The target was the HopJ type III effector protein from Sphingobacterium.

Target sequence: MKESELRTLLQAEVFQFSDVLDLVEREYTYIPTAFKNGAIENGKDENQGSARVLFLGYLHGLSKEDTLRLFGEYYVSVLNSPSGTDHQNIRQFIRYGWSAVSFEGDVLLEK

Starting minibinder sequence: QSRLTDVPLSAFSKEVRRTILELRGLADDLGLSQTEFRVIALSYLVQAQKANGGDPEILARLEAALREAEAEERRRRAQ

Folding the sequences together gives this model.
Amino acid sequence: MKESELRTLLQAEVFQFSDVLDLVEREYTYIPTAFKNGAIENGKDENQGSARVLFLGYLHGLSKEDTLRLFGEYYVSVLNSPSGTDHQNIRQFIRYGWSAVSFEGDVLLEK
Amino acid sequence: QSRLTDVPLSAFSKEVRRTILELRGLADDLGLSQTEFRVIALSYLVQAQKANGGDPEILARLEAALREAEAEERRRRAQ
């Protein structure tokens, strides 16, 4: 069931970041959690949209590319502004991928 | 087939989960398909479970998932 919803979302050509967060809220219990991504160390009160997307991708074994798509319009914004300084977690994940990601705990628990 | 396995992540040690992240990154670097990644990752999980002498029910679920992933990869290659 939960995999079915994520698969459906990823097969759509367009979706918003809020659609991903809505899926997460419906299917998981979210726990604010510190995580590392590339050069960024994020505290449990920092960048928790990225924590949820990255952990969701991790739970489902998603490729770097499919996980990036879960950032929706913000991923598109980063691609259109390669010299920008916003959305640093997206930019770090583009550069370093899964190998530079770690979580201090479980960001998402299945309901 | 977006999920790696039905076995929850909590069944695996931090070291095993770290290795899965590294394998995911390597698969991206090599351009492997999702089914190719599933075969490699599940093969690793089966071996790790056997080495740790873990719950036989978890091992059986991992072995079933591996057989499914291998069949899927054979179908993909036949296309």

All structures and binding outcomes described here were computed predictions, and none was measured in an experiment.

## Variant 1: L9Q

L9, in a loop of the binder, rested against the target's F55, Y58 and L59. The L9Q form was predicted to grip the target less tightly than the starting design. Q9 found no lasting contact and the binder shifted, losing its salt bridge from R3 to target E110 and its hydrogen bonds from R18, while its R17 met target Y58 and F103. A polar amide probably suited this hydrophobic patch poorly, and L9 stayed.

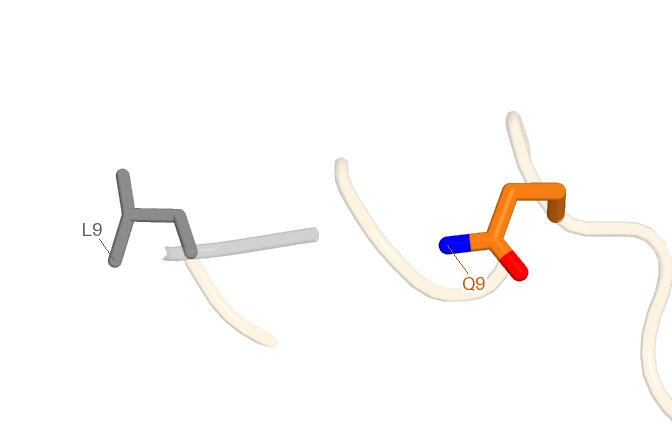
L9Q, with the old binder overlaid on the new pose, the old side chain gray and the new one orange; target residues, blue in these close-ups, are too distant to appear here. The close-ups each come from a single predicted structure, whose polar contacts are dashed; the text counts only contacts that most of the models share.

## Variant 2: R17L and R24M

In the binder's first helix, R17 formed a salt bridge with target D106, while R24 hydrogen-bonded to the backbone of target G61 and lay against L62, S63 and W98. Modelled engagement of the target by the R17L/R24M variant waned. L17 only grazed target Y58, and M24 touched Y58, G61 and W98. Neither nonpolar side chain could replace its arginine's polar bond, which may explain the decline. Both were discarded.

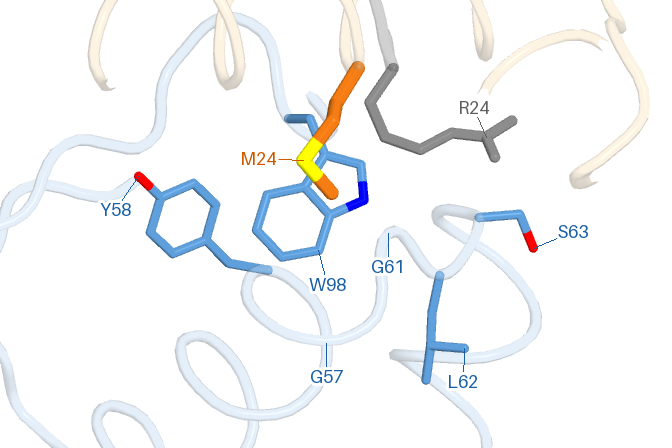
R24M beside target Y58, G61, L62, S63 and W98.

## Variant 3: R3Q, L21S and R24E

The binder's loop residue R3 formed salt bridges with target E3 and E110, L21 in the first helix touched target Y58 and W98, and R24 bonded to the G61 backbone. Once R3Q, L21S and R24E were in the sequence, predicted affinity was far lower. No reliable pose emerged. Lost charge pairing, lost hydrophobic bulk and a reversed charge could each have contributed, and none of the substitutions was kept.

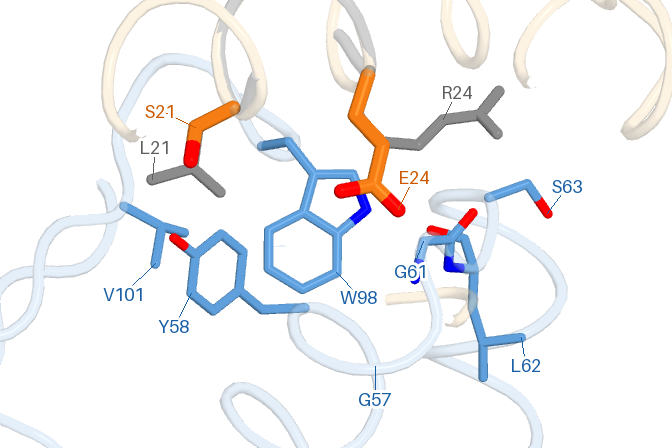
R24E and L21S, overlaid on the earlier design's pose, near target Y58, G61, S63 and W98.

## Variant 4: S33A

S33, in the loop just before the binder's second helix, had no consistent contact with the target. Predicted affinity for the S33A variant went up, making it the best design so far. A33 made no lasting contact either, so the interface offered no explanation.

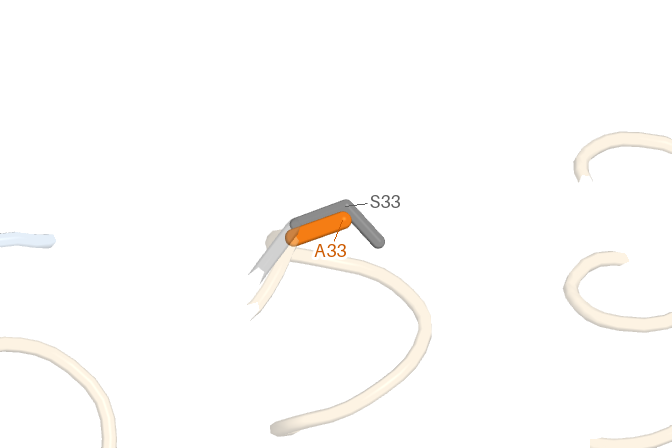
S33A, with no target residue near enough to be drawn.

## Variant 5: E73D

E73 lay in the binder's third helix and made no lasting target contact. E73D gave a worse predicted binder than the S33A design and was dropped. D73 also stayed clear of the target. Aspartate favors helices less than glutamate does, so the cost may have arisen within the binder itself.

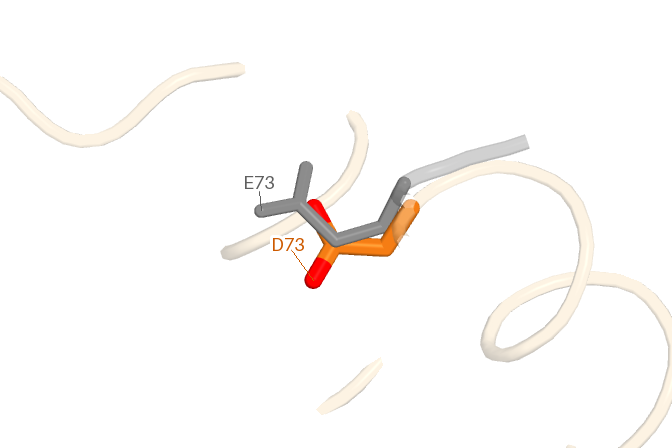
E73D, with no target residue within drawing distance.

## Variant 6: L21P and D28G

Along the first helix, L21 touched target Y58 and W98, while D28 lay against target S63 and K64 and hydrogen-bonded to the K64 backbone. The L21P/D28G form was predicted to grip the target far less tightly and was set aside. It could not be placed with confidence. Proline and glycine both tend to destabilize helices, so the pair may have disturbed the fold as well as removing contacting side chains.

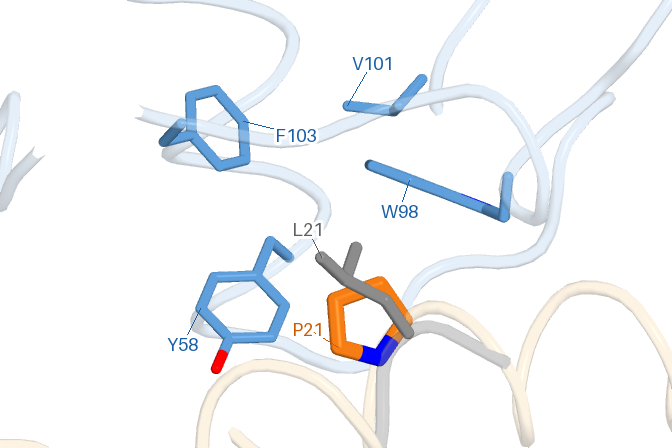
L21P, overlaid on the earlier design's pose, near target Y58, W98, V101 and F103.

## Variant 7: R3K and L9G

In the best design so far, R3 formed a salt bridge with target E110 and used its backbone to hydrogen-bond to H60. L9 still touched target F55, Y58 and L59. Computed engagement by the R3K/L9G variant intensified, and both substitutions were carried forward.

K3 kept the salt bridge, leaned on target H60 and made a backbone hydrogen bond to E3, while G9 merely brushed Y58 and L59. New hydrogen bonds joined the backbones of binder L4 and target L59, and linked binder K14 to the target's E104 backbone. A more flexible loop may have settled better despite losing the leucine, although the two substitutions could not be judged separately.

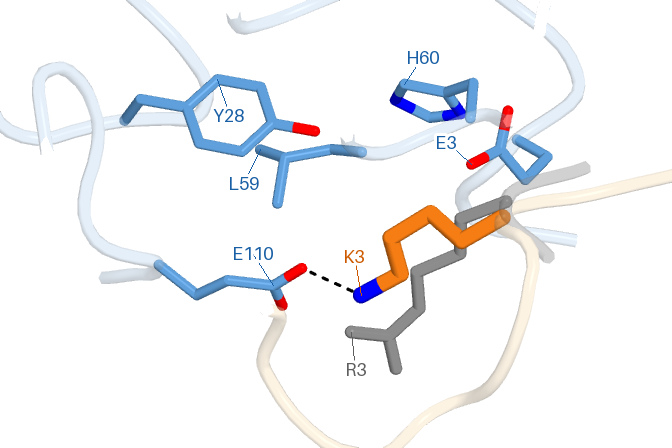
R3K beside target E3, Y28, L59, H60 and E110.

## Variant 8: R24Q and F37L

R24 bonded to the backbone of target G61, and F37, in the binder's second helix, lay against that same glycine. With R24Q and F37L in the sequence, expected affinity was far lower. The pose was too uncertain to interpret. Glutamine lacks arginine's reach and charge, and leucine lacks a flat ring to lay over a glycine, so either could have mattered. Neither was retained.

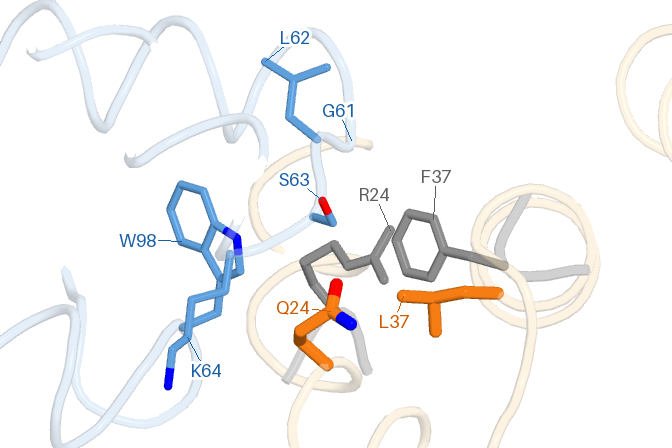
R24Q and F37L, overlaid on the earlier design's pose, near target G61, L62, S63 and W98.

## Variant 9: D28V

The binder's D28 sat against target S63 and K64, hydrogen-bonding to the backbone of the latter. Predicted affinity for the D28V variant went down sharply, and no dependable pose remained. Here a single substitution was responsible. Valine's side chain cannot accept a hydrogen bond, which suggested that the aspartate anchored this end of the helix. D28 was kept.

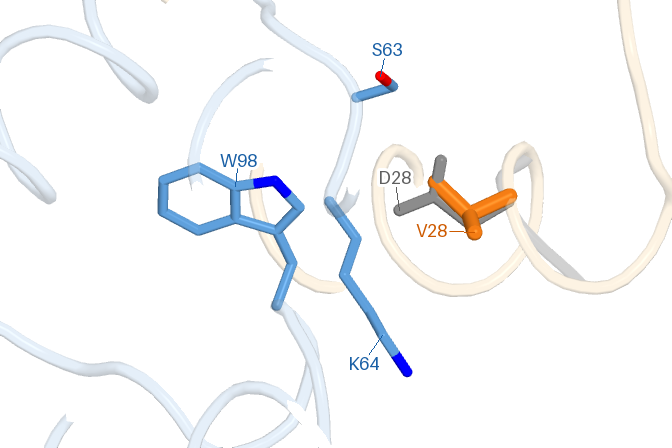
D28V, overlaid on the earlier design's pose, near target S63, K64 and W98.

## Variant 10: G9F and K14R

G9 made only glancing contact with target Y58 and L59, and K14, in the first helix, touched target E104 and bonded to its backbone. G9F with K14R gave a better predicted binder, which became the best design so far.

F9 nestled against target F55, Y58 and F103, and both its backbone and the neighboring S10 hydrogen-bonded to target D106. R14 had no lasting contact, and binder R17 gave up its salt bridge to D106. Aromatic packing and the newly anchored loop plausibly outweighed those losses, though G9F was not tested alone.

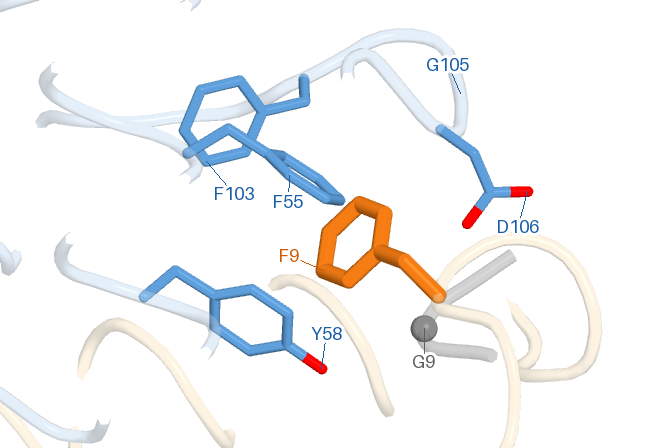
G9F, with the old binder overlaid on the new pose, beside target F55, Y58, F103, G105 and D106.

## Variant 11: L21F

The binder's L21 now touched target Y58, W98, V101 and F103. The L21F form was predicted to grip the target about as tightly, so it was not adopted. F21 kept those neighbors and reached target S102, while binder E22 lost touch with target S99. This hydrophobic surface apparently accommodated a ring without gaining much from it.

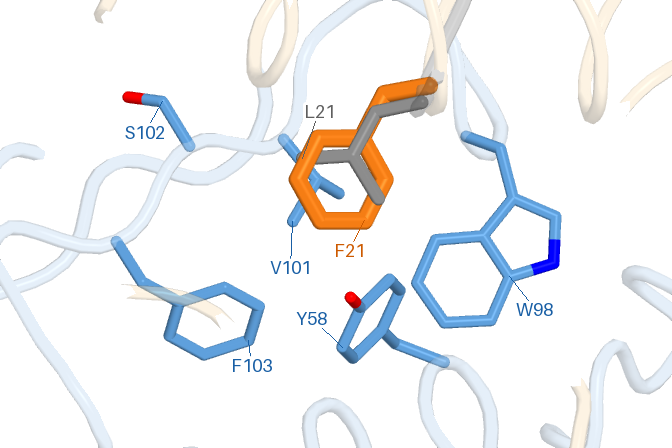
L21F beside target Y58, W98, V101, S102 and F103.

## Variant 12: L21F and R24Y

Here the substitutions fell on L21, against the target's hydrophobic surface, and on R24, which bonded to target G61 and lay along L62, S63 and W98. Modelled engagement by the L21F/R24Y variant waned, and the pair was dropped. F21 kept the leucine's partners, but Y24 bonded to the target's Y58 backbone instead of G61 and left L62 and S63. Since L21F alone had been neutral, R24Y was the likely cause: a rigid ring seemed unable to follow the target's loop as arginine did.

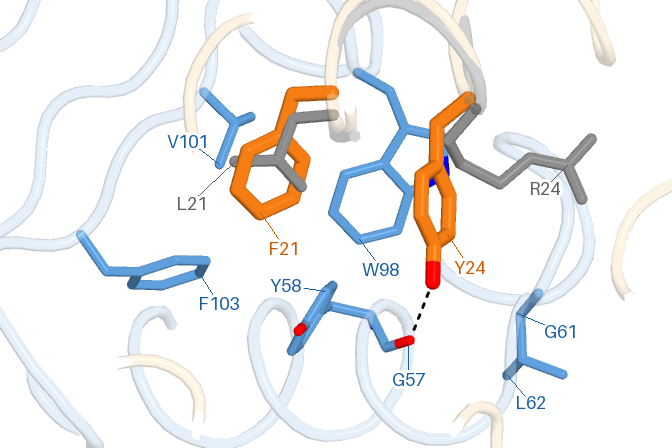
L21F and R24Y beside target Y58, G61, L62, W98 and F103.

## Variant 13: R24G and D28S

One helical turn apart, the binder's R24 and D28 hydrogen-bonded to the target's backbone at G61 and K64, respectively. Once R24G and D28S were in the sequence, computed affinity was far lower, and both were discarded. No trustworthy pose was found. Glycine has no side chain and serine only a short one, so the helix probably lost its hold on this stretch of backbone.

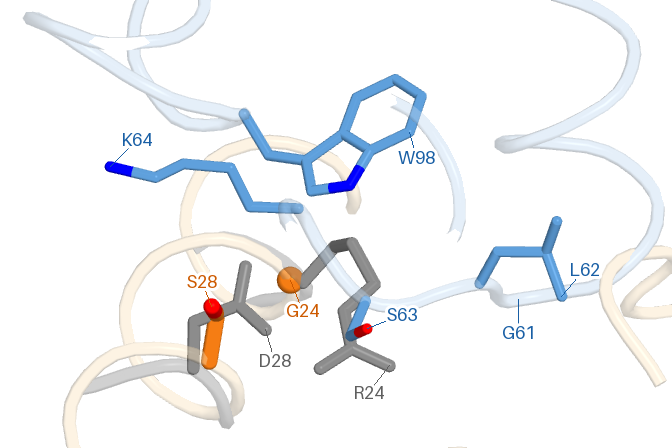
R24G and D28S, overlaid on the earlier design's pose, near target G61, S63, K64 and W98.

## Variant 14: F9W and R24N

F9 lay among target F55, Y58 and F103, and R24 extended to the target's G61 backbone. Predicted affinity for the F9W/R24N variant went down steeply, leaving the best design so far unchanged. Its placement was uncertain. Tryptophan may have been too bulky, but asparagine's short reach at position 24 could equally have explained the result.

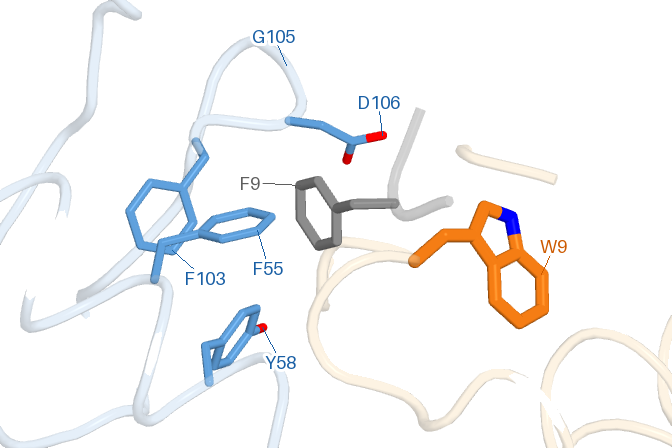
F9W near target F55, Y58, F103, G105 and D106.

## Variant 15: P8E, I20L and E22Y

The binder's loop residue P8 skimmed target D106 and L109. In the first helix, I20 touched target Y58 and E22 touched target S99. Together, P8E, I20L and E22Y gave a far worse predicted binder and were not kept.

E8 and Y22 made no lasting contacts, and L20 only grazed Y58. Binder F9 lost target F103, and both F9 and S10 lost their backbone bonds to D106, although binder R17 regained its salt bridge there. Replacing a rigid proline with an acid near D106 may have unseated the loop, but no substitution was isolated.

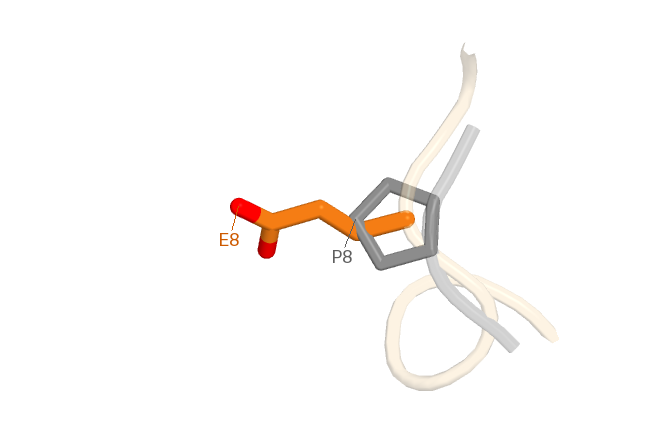
P8E, with the old binder overlaid on the new pose and no target residue close enough to show.

## Variant 16: K3R, P8R and F9L

In the binder's opening loop, K3 touched target Y28 and H60 and paired with E110, P8 skimmed D106 and L109, and F9 lay against F55, Y58 and F103. The K3R/P8R/F9L form was predicted to grip the target far less tightly and was rejected.

R3 kept the salt bridge and R8 bonded to the target's E110 backbone, but L9 retained only Y58. The hydrogen bonds from binder L4 and S10 disappeared. The loop had apparently lost its fit, perhaps through losing the proline, the aromatic ring or both.

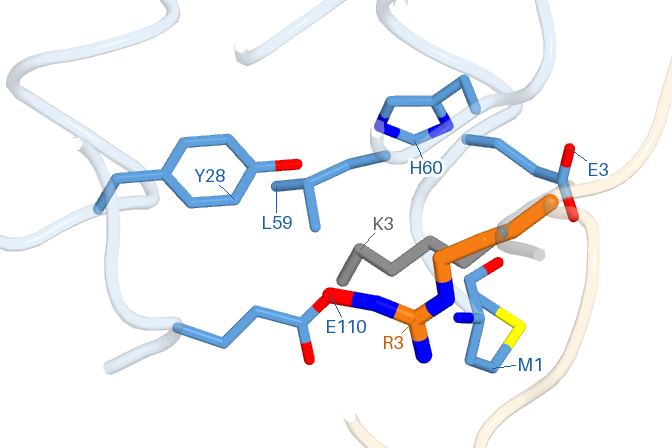
K3R beside target E3, Y28, L59, H60 and E110.

## Variant 17: L21M, R24W and Q34N

L21 touched target Y58, W98, V101 and F103, and R24 bonded to the G61 backbone. Q34, in the second helix, touched target G61 and bonded to the H60 backbone. Computed engagement by the L21M/R24W/Q34N variant waned greatly, so none of these was carried forward.

M21 kept only target Y58 and F103, W24 lay against Y58, G61 and W98 without a hydrogen bond, and the shorter N34 just brushed G61 and L62. Added bulk at position 24 seemingly could not offset the lost backbone bonds and thinner packing.

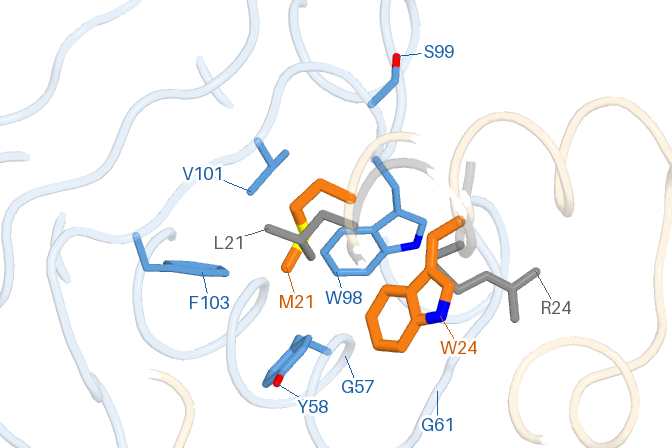
L21M and R24W beside target Y58, G61, W98, V101 and F103.

## Variant 18: K3R, V16Q and L21F

K3 paired with target E110 and touched Y28 and H60, V16 in the first helix had no lasting target contact, and L21 lay on the hydrophobic surface around target Y58 and W98. With K3R, V16Q and L21F in the sequence, predicted affinity was higher, and all three were kept.

R3 maintained the salt bridge and the H60 contact, Q16 stayed off the target, and F21 touched Y58, W98 and F103. Binder F9 also reached target G105. These modest changes did not clearly explain the gain. L21F alone had been neutral, so the benefit may have come from the other substitutions or from the combination.

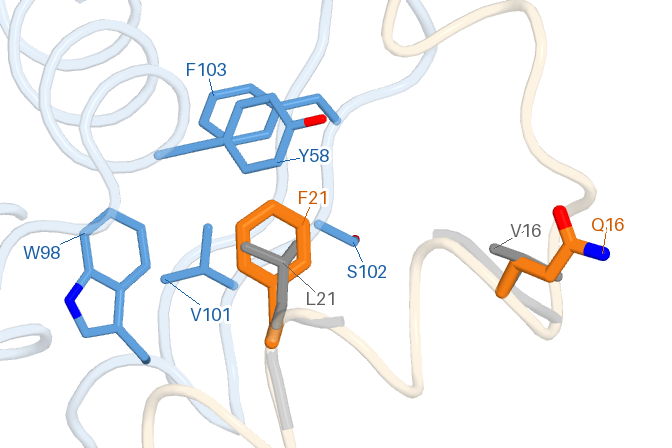
L21F and V16Q, shown with target Y58, W98, V101, S102 and F103.

## What the predictions favored

Variant 18 was the best design overall, with a confidently modelled interface and far better predicted binding than the starting design. Its net substitutions were L9F, K14R, V16Q, L21F and S33A.

Final sequence: QSRLTDVPFSAFSREQRRTIFELRGLADDLGLAQTEFRVIALSYLVQAQKANGGDPEILARLEAALREAEAEERRRRAQ

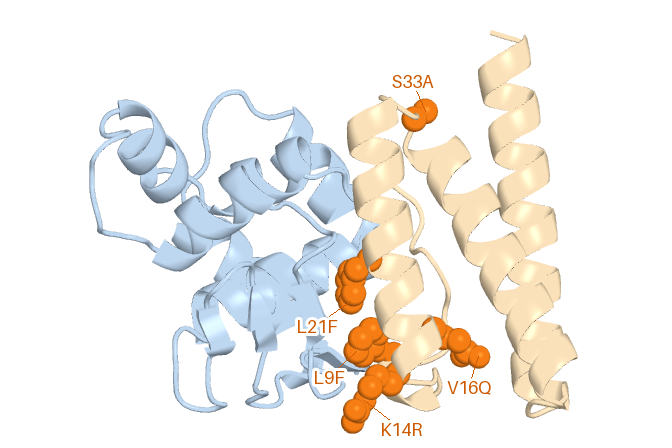
The final complex, with the target pale blue, the binder pale orange and the side chains that differ from the start as orange spheres.

The predictions favored hydrophobic cover for the target's F55, Y58, W98 and F103, supplied by phenylalanine at binder position 9, isoleucine at 20, and leucine or phenylalanine at 21. Around this core they favored polar bonds to the target's backbone: a long arginine at 24 for G61, an aspartate at 28 for K64, and a glutamine at 34 for H60, with the ring of F37 resting on G61. The binder's opening loop fared best with arginine or lysine at 3 opposite target E110, a backbone bond from L4 to target L59, and F9 and S10 bonded to target D106.

Glutamine at 9, valine at 28 and aspartate at 73 each lowered predicted binding on their own. Every variant that replaced R24 or P8 also fared worse, although always alongside other substitutions. The predictions thus favored leaving those residues in place, keeping proline and glycine out of the first helix, and avoiding trades of backbone hydrogen bonds for hydrophobic bulk.